# Fitting a three-helix minibinder to HprK-related kinase A

The target is HprK-related kinase A from Gammaproteobacteria; the sequence shown may be a single domain of it.

Target sequence: MRLNQLETAAIANRMHRDGLCLSVGPFLVTVSGGVKGLPELLRQMYGETTVVATPDESLVDFHIRMGPGRGLRRWWRAQAVFDTDATPPFTPFPRDHAFALFEWGLNWCIAMQAHQYLMFHSAVLERNGKAVLLPAEPGSGKSTLCAALMLNGWRLLSDEFGLYRPESGLIHALPRPIPLKNESIEIIRKYSNKAVLGPVFEKTRKGDVAHLQPSKKSLLGSDQPARPAYVVFPRYIAGVEVLLHPFAKGRAFLKLSSNAFNYRLQGARGFDAVADLVDRCDTYYLEFSSLDEAVERLQRLFDEDEQDGVGGAATGQA

Starting binder, a minibinder: QDVDEKLFDLMEQVFDFNGDDDDDMVEVVESKLEKIFKKSPDKSEEELEALVENAKLFLRIYGFIR

Here is the predicted structure of the unmutated complex.
């Protein structure tokens, strides 16, 4: 059963009673509590996500409580106090920010607990069975490029968490709404009429934020990991022509190690995992200004790899 | 799991922080994480430091600290 097959009132009722359990990538997440507007936003943004009607509680990975009650009710009130706004400190958290807080809370749960993965702060997208990691750096244009790739038919594995499992050498999918900030909201809205954006949450800690719904292809593929093949460090530079330049694997190792949420916690396993990942991948630096040019350049890279593999095999055998 | 609930409670306390200085918030977070993980007597000092660094990197990435 998908979440959008439930009426908003039914979603709200589940959240008030036993909790709403969602299958979000490899995780079972139970959402509970009562915050006006949140059930409808969950229905909108997680509409294609699977609802688990009667989960085995021992298998639930995360419990997120929103609104009145334990935990998140205090967080919700604390957020209102923490904002040095003239608003009274007991005023409930504004309805239109509850979804953003839910997303941040889920990110916290994953980053602090999912240590079966080496977790890169990276977008990950898949084309033709191979994945590219786009490690995040401030001002690099990573989320905007991630959104553009997905809107051009690439499968989104994640915009925030590269969930690398060293034992399999695969990246697991976590297709969640993509947060877009400030100018990126309108850039993506104008970029594609396929973009389904939620409401704009104004004046958050990160400025204006809106969330891009994951594509149906991405959500339908959420149980399929992908083999990493490329690491591409994006750099947005206004006015430049697109350039994909080889990046030294030793430098890529250092940047990926510093980019992983739990690298130090993983110890020697983390070192070996990053080394293995870098060894499996071709590593690049991407300078771009135009999203169309960046998408086309990466599609050419992936399509040439497919053609070279087929062409090389045919040439070697013929 | 008891650590999981305490980590979530820490996130609540970060949002309840009234100071404007990033350095003050980092010190508060470090102190609270150390208290949370001190109650896990099977963790080494190195593991505790790594958990604190994991939390600090998250907070930096999501804009709660510099």
């Amino acid at each position: 059963m998908r979440l959008n097959q439930l009426e908003t009132a039914a979603i709200a009722n589940r959240m008030h009673r036993d909790g709403l359990c969602l299958s979000v990538g490899p995780f079972l997440v139970t959402v509970s509590g009562g915050v006006k507007g949140l059930p409808e936003l969950l229905r909108q943004m997680y509409g294609e996500t699977t609802v688990v009607a009667t989960p085995d509680e021992s298998l639930v990975d995360f419990h997120i409580r929103m609104g009145p009650g334990r935990g998140l009710r205090r967080w919700w009130r604390a957020q209102a106090v923490f904002d040095t706004d003239a608003t009274p400190p007991f005023t409930p958290f504004p309805r239109d920010h509850a979804f953003a807080l839910f997303e941040w809370g889920l990110n916290w749960c994953i980053a602090m607990q999912a240590h079966q993965y080496l977790m890169f702060h990276s977008a990950v997208l898949e084309r033709n069975g191979k994945a590219v990691l786009l490690p995040a750096e401030p001002g690099s244009g990573k989320s905007t490029l991630c959104a553009a790739l997905m809107l051009n038919g690439w499968r989104l594995l994640s915009d925030e968490f590269g969930l690398y499992r060293p034992e399999s050498g695969l990246i697991h999918a976590l297709p969640r709404p993509i947060p877009l900030k400030n100018e990126s909201i309108e850039i993506i809205r104008k970029y594609s009429n396929k973009a389904v954006l939620g409401p704009v949450f104004e004046k958050t800690r990160k400025g204006d934020v809106a969330h891009l719904q994951p594509s149906k292809k991405s959500l339908l593929g959420s149980d399929q990991p992908a083999r990493p093949a490329y690491v591409v460090f994006p750099r947005y530079i206004a006015g430049v022509e697109v350039l994909l330049h080889p990046f030294a694997k030793g430098r890529a190792f250092l940047k990926l190690s510093s980019n992983a949420f739990n690298y130090r916690l993983q110890g020697a396993r983390g070192f070996d995992a990053v080394a293995d990942l870098v060894d499996r991948c071709d590593t690049y630096y991407l300078e771009f200004s135009s999203l169309d040019e960046a998408v086309e350049r990466l599609q050419r890279l992936f399509d040439e790899d497919e053609q070279d593999g087929v062409g090389g095999a045919a040439t070697g055998q013929a | 799991q008891d650590v999981d609930e305490k980590l979530f409670d820490l996130m609540e306390q970060v949002f309840d922080f009234n100071g404007d200085d990033d350095d003050d918030m980092v010190e508060v977070v470090e102190s609270k994480l150390e208290k949370i993980f001190k109650k896990s007597p099977d963790k080494s000092e190195e593991e505790l430091e790594a958990l604190v660094e994991n939390a600090k990197l998250f907070l930096r990435i999501y804009g709660f600290i510099r």

Every structure and every binding outcome described here was computed by a model; none was measured in a laboratory.

## Helix 3 beside Leu265

Trial 1 tested p.Glu47Leu on the starting design, which served as the first template. Its predicted effect was neutral for binding, so the template stayed as it was. Glu47 sits near the start of the binder's helix 3, where it only came near the target's Leu265. The new leucine found no lasting partner on the target either. The binder's placement shifted a little, and some neighbors traded contacts: Leu7 gained the target's Gln113, while Phe58 lost Met112. A likely reason for the flat result is that the side chain met almost nothing before or after the change.

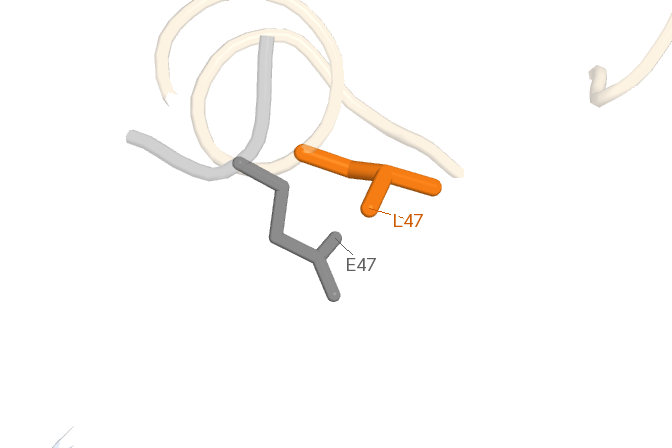
p.Glu47Leu, with the old side chain in gray and the new one in orange; no target residue is close enough to be drawn. Here and below, any dashes link polar atoms that lie close in one sampled model; the text follows the consensus of the predictions, so the two can differ.

## Helix 1 along Trp104 and Trp108

Trial 2 combined p.Met11Phe + p.Asp16Ser + p.Ile61Val. The predicted outcome for engagement of the target was a large improvement, and all three mutations were carried into the new template. Met11, in the middle of helix 1, had lain against the target's Trp75, Trp104, Gly105 and Trp108. Phe11 gave up Trp75 but reached Leu101 and kept the rest. Asp16, near the end of the same helix, had no steady partner, whereas Ser16 formed hydrogen bonds with the backbone of Thr91, through both its side chain and its own backbone. On helix 3, Val61 kept His121 and Phe261 but lost a backbone hydrogen bond to Lys206. The binder also settled differently, and its Asp4 now touched Phe62 and hydrogen-bonded to His63. An aromatic ring among tryptophans is a plausible contributor, but the trial can't divide the credit among the three.

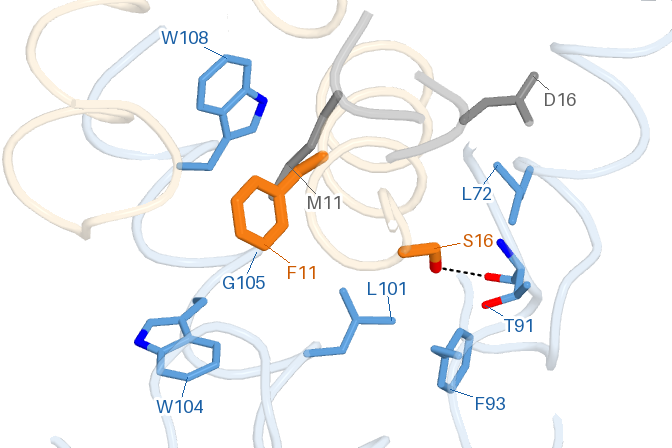
p.Met11Phe and p.Asp16Ser, with the target's Leu72, Thr91, Phe93, Leu101, Trp104, Gly105 and Trp108.

## Helix 2 and the loop before it

Trial 3 tested p.Leu33Arg. With this mutation, the template was predicted to remain much the better binder, so it was kept. Leu33, on helix 2, had rested against the target's Met112. Arg33 held no steady contact. The binder's placement moved as well, and Asp4 lost both Phe62 and His63. The likely problem is that a long, charged side chain is a poor replacement for a greasy one beside a hydrophobic methionine.

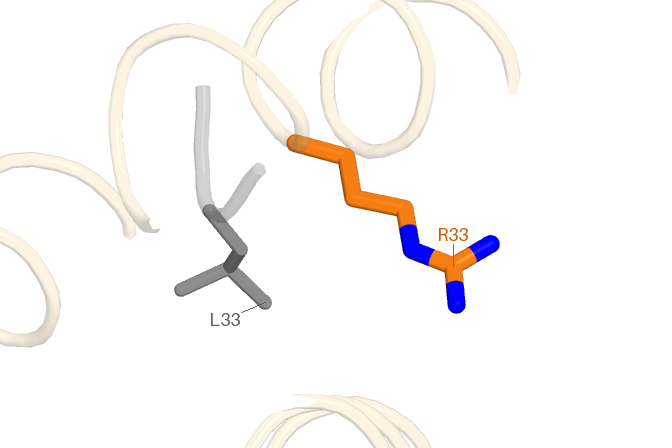
p.Leu33Arg, with the old binder laid onto the new pose; no target residue is close enough to be drawn.

Trial 4 tested p.Gly19Ile. Under this mutation, the binder's predicted affinity moved downward, a plain loss rather than a drastic one, and the template was retained. Gly19 lies in the loop between helices 1 and 2, where it just grazed the target's Pro89. Ile19 instead came near Arg205, without a firm contact. Next to it, Asn18 lost its backbone-to-backbone hydrogen bond with Pro89. Glycine allows backbone shapes that isoleucine doesn't, so the bulkier residue may have disturbed the loop.

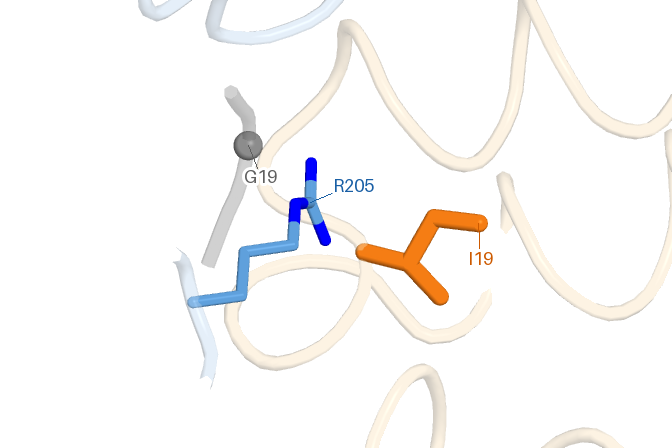
p.Gly19Ile, with the old binder laid onto the new pose and the target's Arg205 shown.

Trial 5 tested p.Met25Glu. This mutation appeared, in the prediction, to impair binding to the target severely, and the template did not change. Met25 sits at the start of helix 2 and had only a glancing contact with the target's Arg205. On charge alone, glutamate might be expected to pair with that arginine, yet Glu25 made no steady contact at all. The binder shifted on the target, and Asp4 again lost Phe62 and His63. The local contacts were too slight to explain so large a loss; the shift went with it, but its cause is unclear.

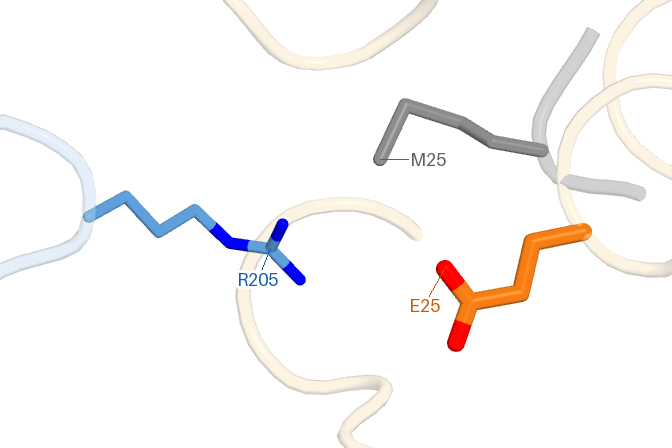
p.Met25Glu beside the target's Arg205.

## Phe58 among Trp108 and Phe261

Trial 6 combined p.Gln13Asp + p.Val29Ala + p.Phe58Tyr. The predicted effect was strongly unfavorable for binding, and none of the three was kept. In the template, Gln13 on helix 1 lay against the target's Phe90, Val29 on helix 2 came close to Trp108, and Phe58 on helix 3 was surrounded by Asn107, Trp108, Ala111 and Phe261. With the mutations in place, the model could not settle on a trustworthy arrangement of the two proteins, so there are no new contacts to compare. Tyrosine adds a polar hydroxyl to a largely hydrophobic setting, which may have hurt, but the other two changes are equally open to suspicion.

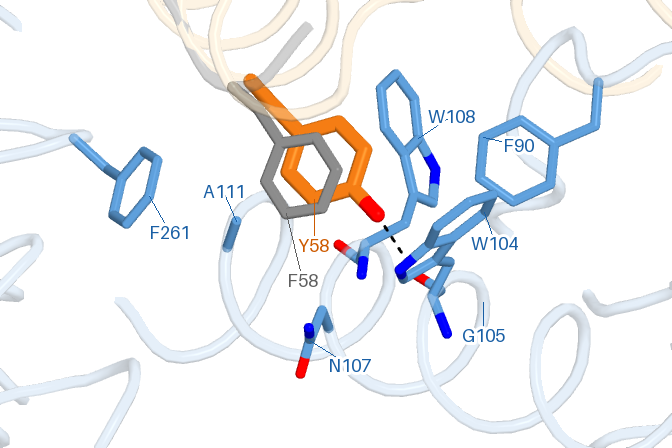
p.Phe58Tyr, with the target's Phe90, Trp104, Gly105, Asn107, Trp108, Ala111 and Phe261.

## Helix 1 beside Arg65

Trial 7 tested p.Phe8Trp. The predicted outcome for engagement of the target was a clear improvement, and Trp8 joined the template. Phe8, in the first half of helix 1, had sat against the target's Ile64, Met66, Gly105 and Cys109. Trp8 kept all of these but Cys109, added Arg65, and used its side chain to hydrogen-bond to Arg65's backbone. Val61 also recovered the backbone hydrogen bond to Lys206, while Glu5 lost His63 and Leu59 lost Trp108. Tryptophan offers a large aromatic surface plus a polar N–H group that phenylalanine lacks, which probably suited this spot.

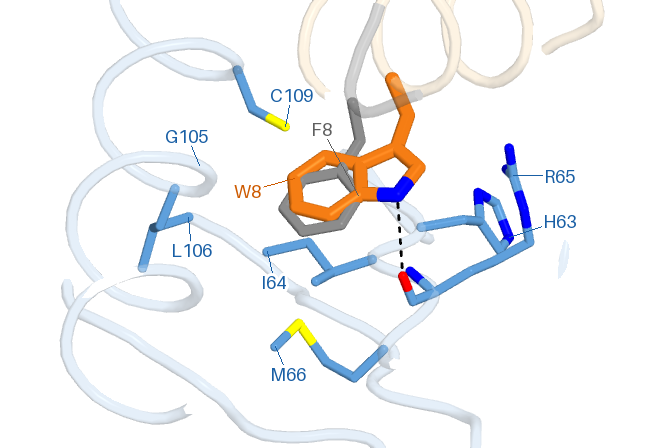
p.Phe8Trp, with the target's His63, Ile64, Arg65, Met66, Gly105, Leu106 and Cys109.

## Around Phe90

Trial 8 tested p.Val28Phe. With this mutation, the template was predicted to be outperformed as a binder of the target, by a clear margin, so Phe28 was carried forward. Val28, on helix 2, had touched the target's Phe82. Phe28 turned to Phe90 instead. Over on helix 1, Glu12 gained a salt bridge with Arg65, contact with Pro68 and a hydrogen bond to the backbone of Gly69, while Trp8 let go of Met66. The larger aromatic side chain was likely a better match for the target's own phenylalanine.

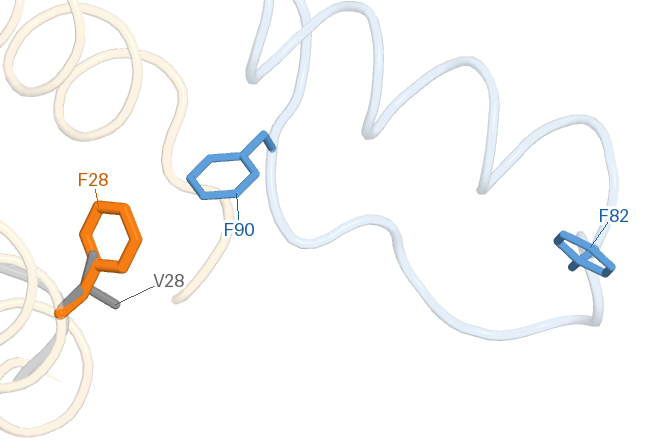
p.Val28Phe, with the target's Phe82 and Phe90.

Trial 9 combined p.Asp9Asn + p.Ser16Glu + p.Tyr62Asn. Under these mutations, the binder's predicted affinity did not really move, and the template stood. Asn9 gave up Asp9's salt bridge with the target's Arg65, though the binder's Glu5 picked up a bridge to the same arginine. Glu16 kept Phe90 and Thr91, extended to Pro92 and Phe93, and formed a salt bridge with Arg77. On helix 3, Asn62 lost Tyr62's contacts with Trp104, Asn107 and Glu160, leaving a backbone hydrogen bond to Lys206. Gains at residue 16 may have offset losses elsewhere, but the joint result can't confirm that.

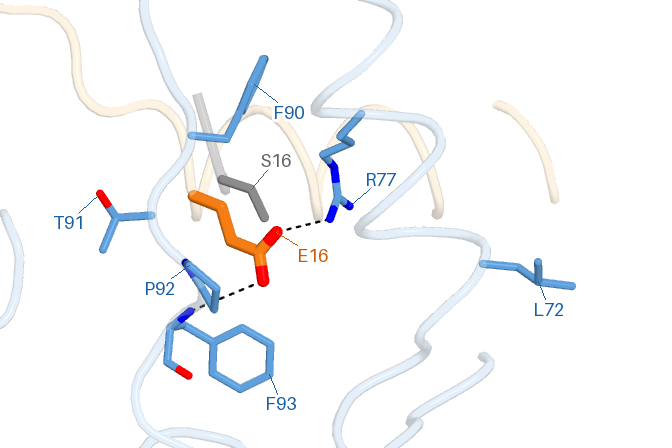
p.Ser16Glu, with the target's Leu72, Arg77, Phe90, Thr91, Pro92 and Phe93.

Trial 10 tested p.Phe17Trp. This mutation appeared to have no real effect on predicted binding, so Phe17 stayed. Residue 17 opens the loop after helix 1 and rests against the target's Phe90. Trp17 kept that contact and added a backbone hydrogen bond to Arg205. Meanwhile, Glu12 lost its salt bridge with Arg65, and Asp9 gained one with Arg74. Both side chains are large and aromatic, which may be why they proved interchangeable.

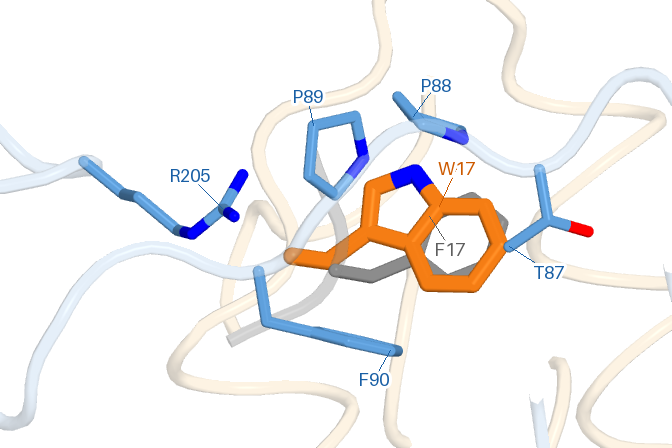
p.Phe17Trp, with the target's Thr87, Pro88, Pro89, Phe90 and Arg205.

## Helix 3 between Leu265 and Phe261

Trial 11 tested p.Leu51Asn. The predicted effect was neutral for binding, and the template was unchanged. Leu51, on helix 3, touched the target's Leu265, and so did Asn51. Nearby, Glu53 gained a salt bridge with Arg264, and Asn54 lost its contact with Asn262. Replacing a greasy side chain with a polar one often costs something at an interface; here the kept contact may have softened the change.

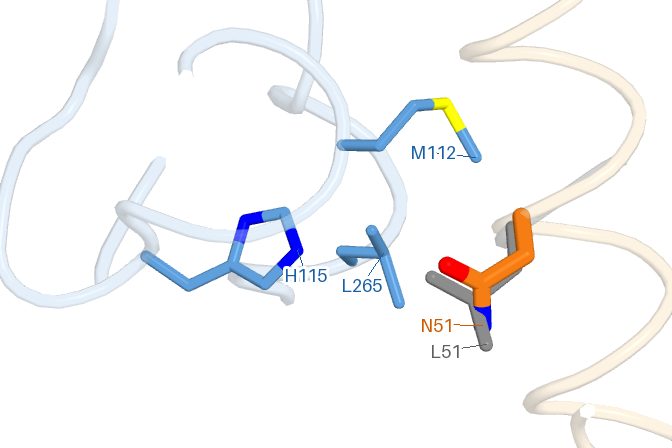
p.Leu51Asn, with the target's Met112, His115 and Leu265.

Trial 12 combined p.Asp9Asn + p.Phe15Val + p.Asn54Pro. The predicted outcome for engagement of the target was a heavy loss, and the template was kept. Asn9 exchanged the salt bridge with the target's Arg65 for a hydrogen bond to Arg74. Val15, on helix 1, lost Phe15's contacts with Phe93 and Trp104, though it still met Leu101. Pro54, within helix 3, lost the hydrogen bond that Asn54's side chain made to the backbone of Ala111. The binder shifted, and Asp4 lost Phe62 and His63. Proline tends to disrupt the middle of a helix, which makes it a strong suspect, but the trial doesn't isolate it.

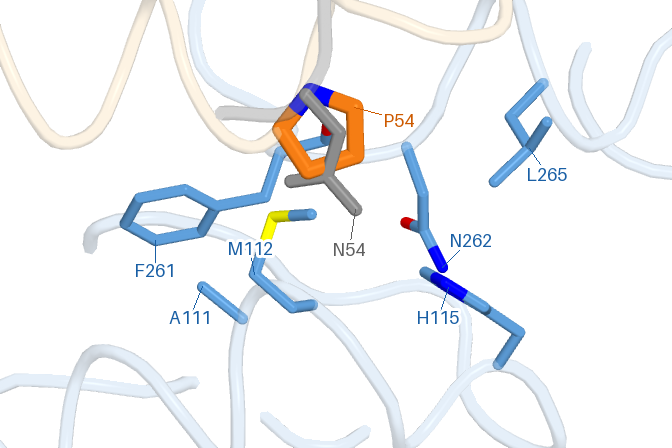
p.Asn54Pro, with the target's Ala111, Met112, His115, Phe261, Asn262 and Leu265.

## Helices 1 and 3 around Trp108 and Met112

Trial 13 tested p.Leu7Lys. With this mutation, the template was predicted to remain by far the better binder, and it was retained. Leu7, early in helix 1, lay against the target's Gln113 and made a backbone hydrogen bond to Trp108. Lys7 kept both, so its own contacts don't account for the drop. Elsewhere, Asp4 lost Phe62 and its hydrogen bond to the backbone of His63, and Glu12 lost its bridge to Arg65. A positive charge in place of a hydrophobic side chain may be the underlying cost.

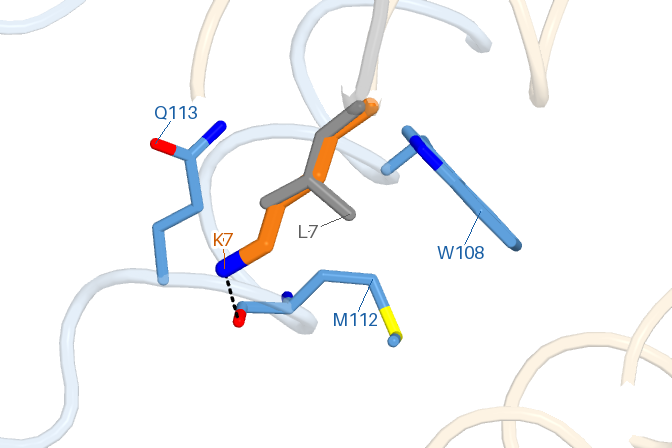
p.Leu7Lys, with the target's Trp108, Met112 and Gln113.

Trial 14 tested p.Leu57Met. Under this mutation, the binder's predicted affinity stayed about where it was, and Leu57 remained. Leu57, on helix 3, rested against the target's Phe261. Met57 did too, and also reached Asn259 and Ala260. Asn54 gained a hydrogen bond to the backbone of Asn262, while Phe58 lost Phe261. The two side chains are similar in size and both hydrophobic, which fits the flat result.

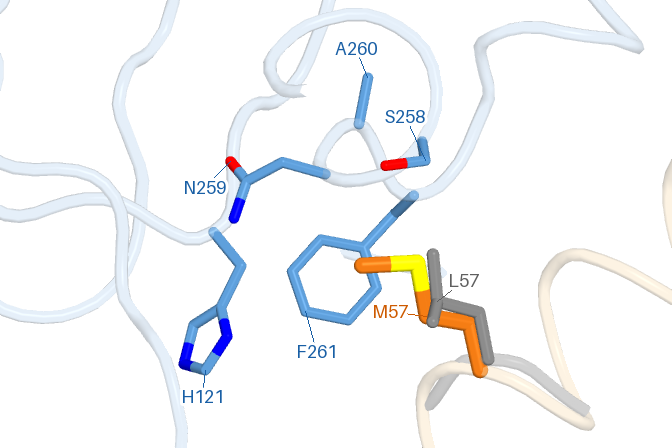
p.Leu57Met, with the target's His121, Ser258, Asn259, Ala260 and Phe261.

Trial 15 tested p.Glu12Val. This mutation appeared to leave predicted binding essentially unchanged, so Glu12 stayed in the template. On helix 1, Glu12 had a salt bridge with the target's Arg65, a hydrogen bond to the backbone of Gly69, and contacts with Pro68 and Leu72. Val12 kept none of them. Trp8 regained Met66, and Phe17 gained a backbone hydrogen bond to Arg205. Charged groups give up contact with water when they pair, so Glu12's interactions may have been worth less than they looked.

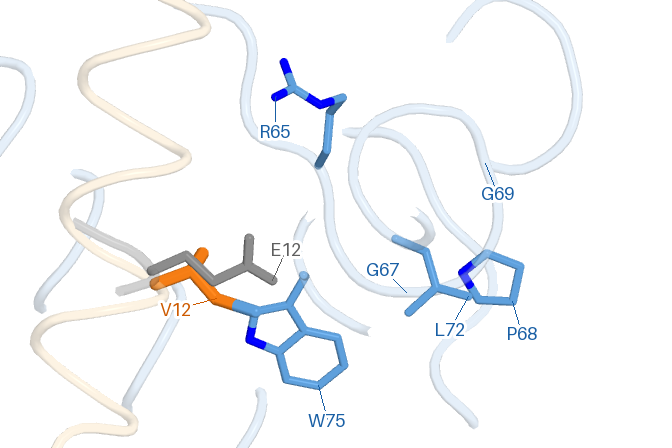
p.Glu12Val, with the target's Arg65, Gly67, Pro68, Gly69, Leu72 and Trp75.

Trial 16 combined p.Leu7Met + p.Leu10Tyr + p.Glu49Arg. The predicted effect was strongly unfavorable for binding, and the template held. Met7 kept the backbone hydrogen bond to the target's Trp108 and gained side-chain contact with Trp108 and Met112. Tyr10, further along helix 1, lost Leu10's contact with Trp108. On helix 3, Arg49 replaced Glu49's salt bridge with a mere brush against Arg264. Two positive charges repel, so that swap is a reasonable suspect, as is the lost contact at residue 10; the trial can't separate them.

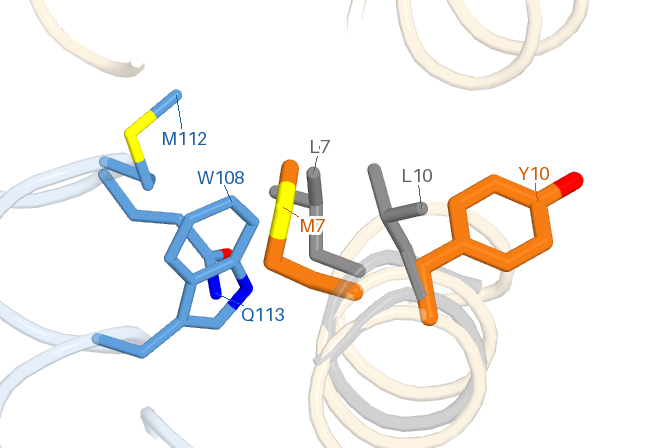
p.Leu7Met and p.Leu10Tyr, with the target's Trp108, Met112 and Gln113.

Trial 17 tested p.Ala55Leu. The predicted outcome for engagement of the target was a large loss, and Ala55 was kept. On helix 3, this small residue fitted against the target's Trp108 and Met112. Leu55 held on to Met112 but lost Trp108. Glu12 also lost its contacts with Pro68, Gly69 and Leu72, even as Asp4 gained a hydrogen bond to Gln113. The simplest inference is that leucine was too bulky for a space that alanine filled.

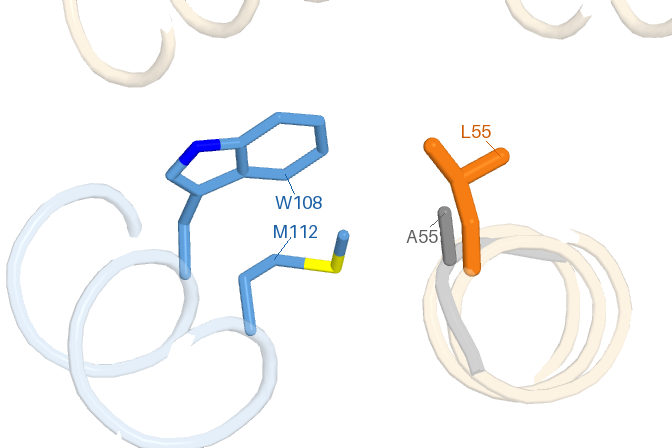
p.Ala55Leu, with the target's Trp108 and Met112.

The best design overall was therefore the template formed in trial 8. It carries p.Phe8Trp, p.Met11Phe, p.Asp16Ser, p.Val28Phe and p.Ile61Val, and was predicted to bind far better than the starting design.

Final binder: QDVDEKLWDLFEQVFSFNGDDDDDMVEFVESKLEKIFKKSPDKSEEELEALVENAKLFLRVYGFIR

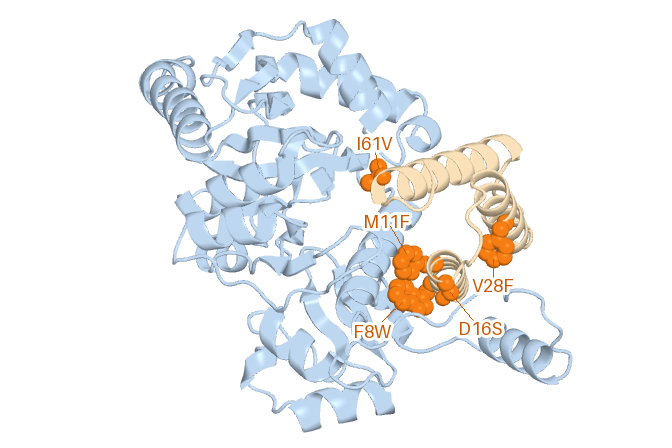
The whole final complex, with the target in pale blue, the binder in pale orange, and the side chains that differ from the start as orange spheres.

## What this target wants from a binder

The predictions favor a broad hydrophobic and aromatic face. On helix 1, tryptophan at position 8 has the clearest support: it lies along the target's Ile64 to Met66 strand and hydrogen-bonds to it. Phenylalanine at 11, facing Trp104 and Trp108, arrived in a successful group, so its own share is unknown, as are those of Ser16 and Val61. On helix 2, phenylalanine at 28 is favored on its own evidence, opposite Phe90.

Other positions seem to need what they already have. Leu7 and Leu33 should stay hydrophobic, since a positive charge at either was predicted to be costly. Met25 did not tolerate glutamate, for reasons the contacts leave open. Ala55 should stay small beside Trp108 and Met112, and Gly19 is best left as glycine. Phe15, Asn54, Phe58 and Leu10 make sensible contacts, but they were changed only in groups that failed, so caution there is prudent rather than proven.

Some positions offer freedom. Changes at 12, 17, 47, 51 and 57 were each predicted to be neutral, even when, as at 12, a salt bridge disappeared. The broader lesson is that a long list of contacts does not make a residue essential, and that a residue with few can still matter a great deal.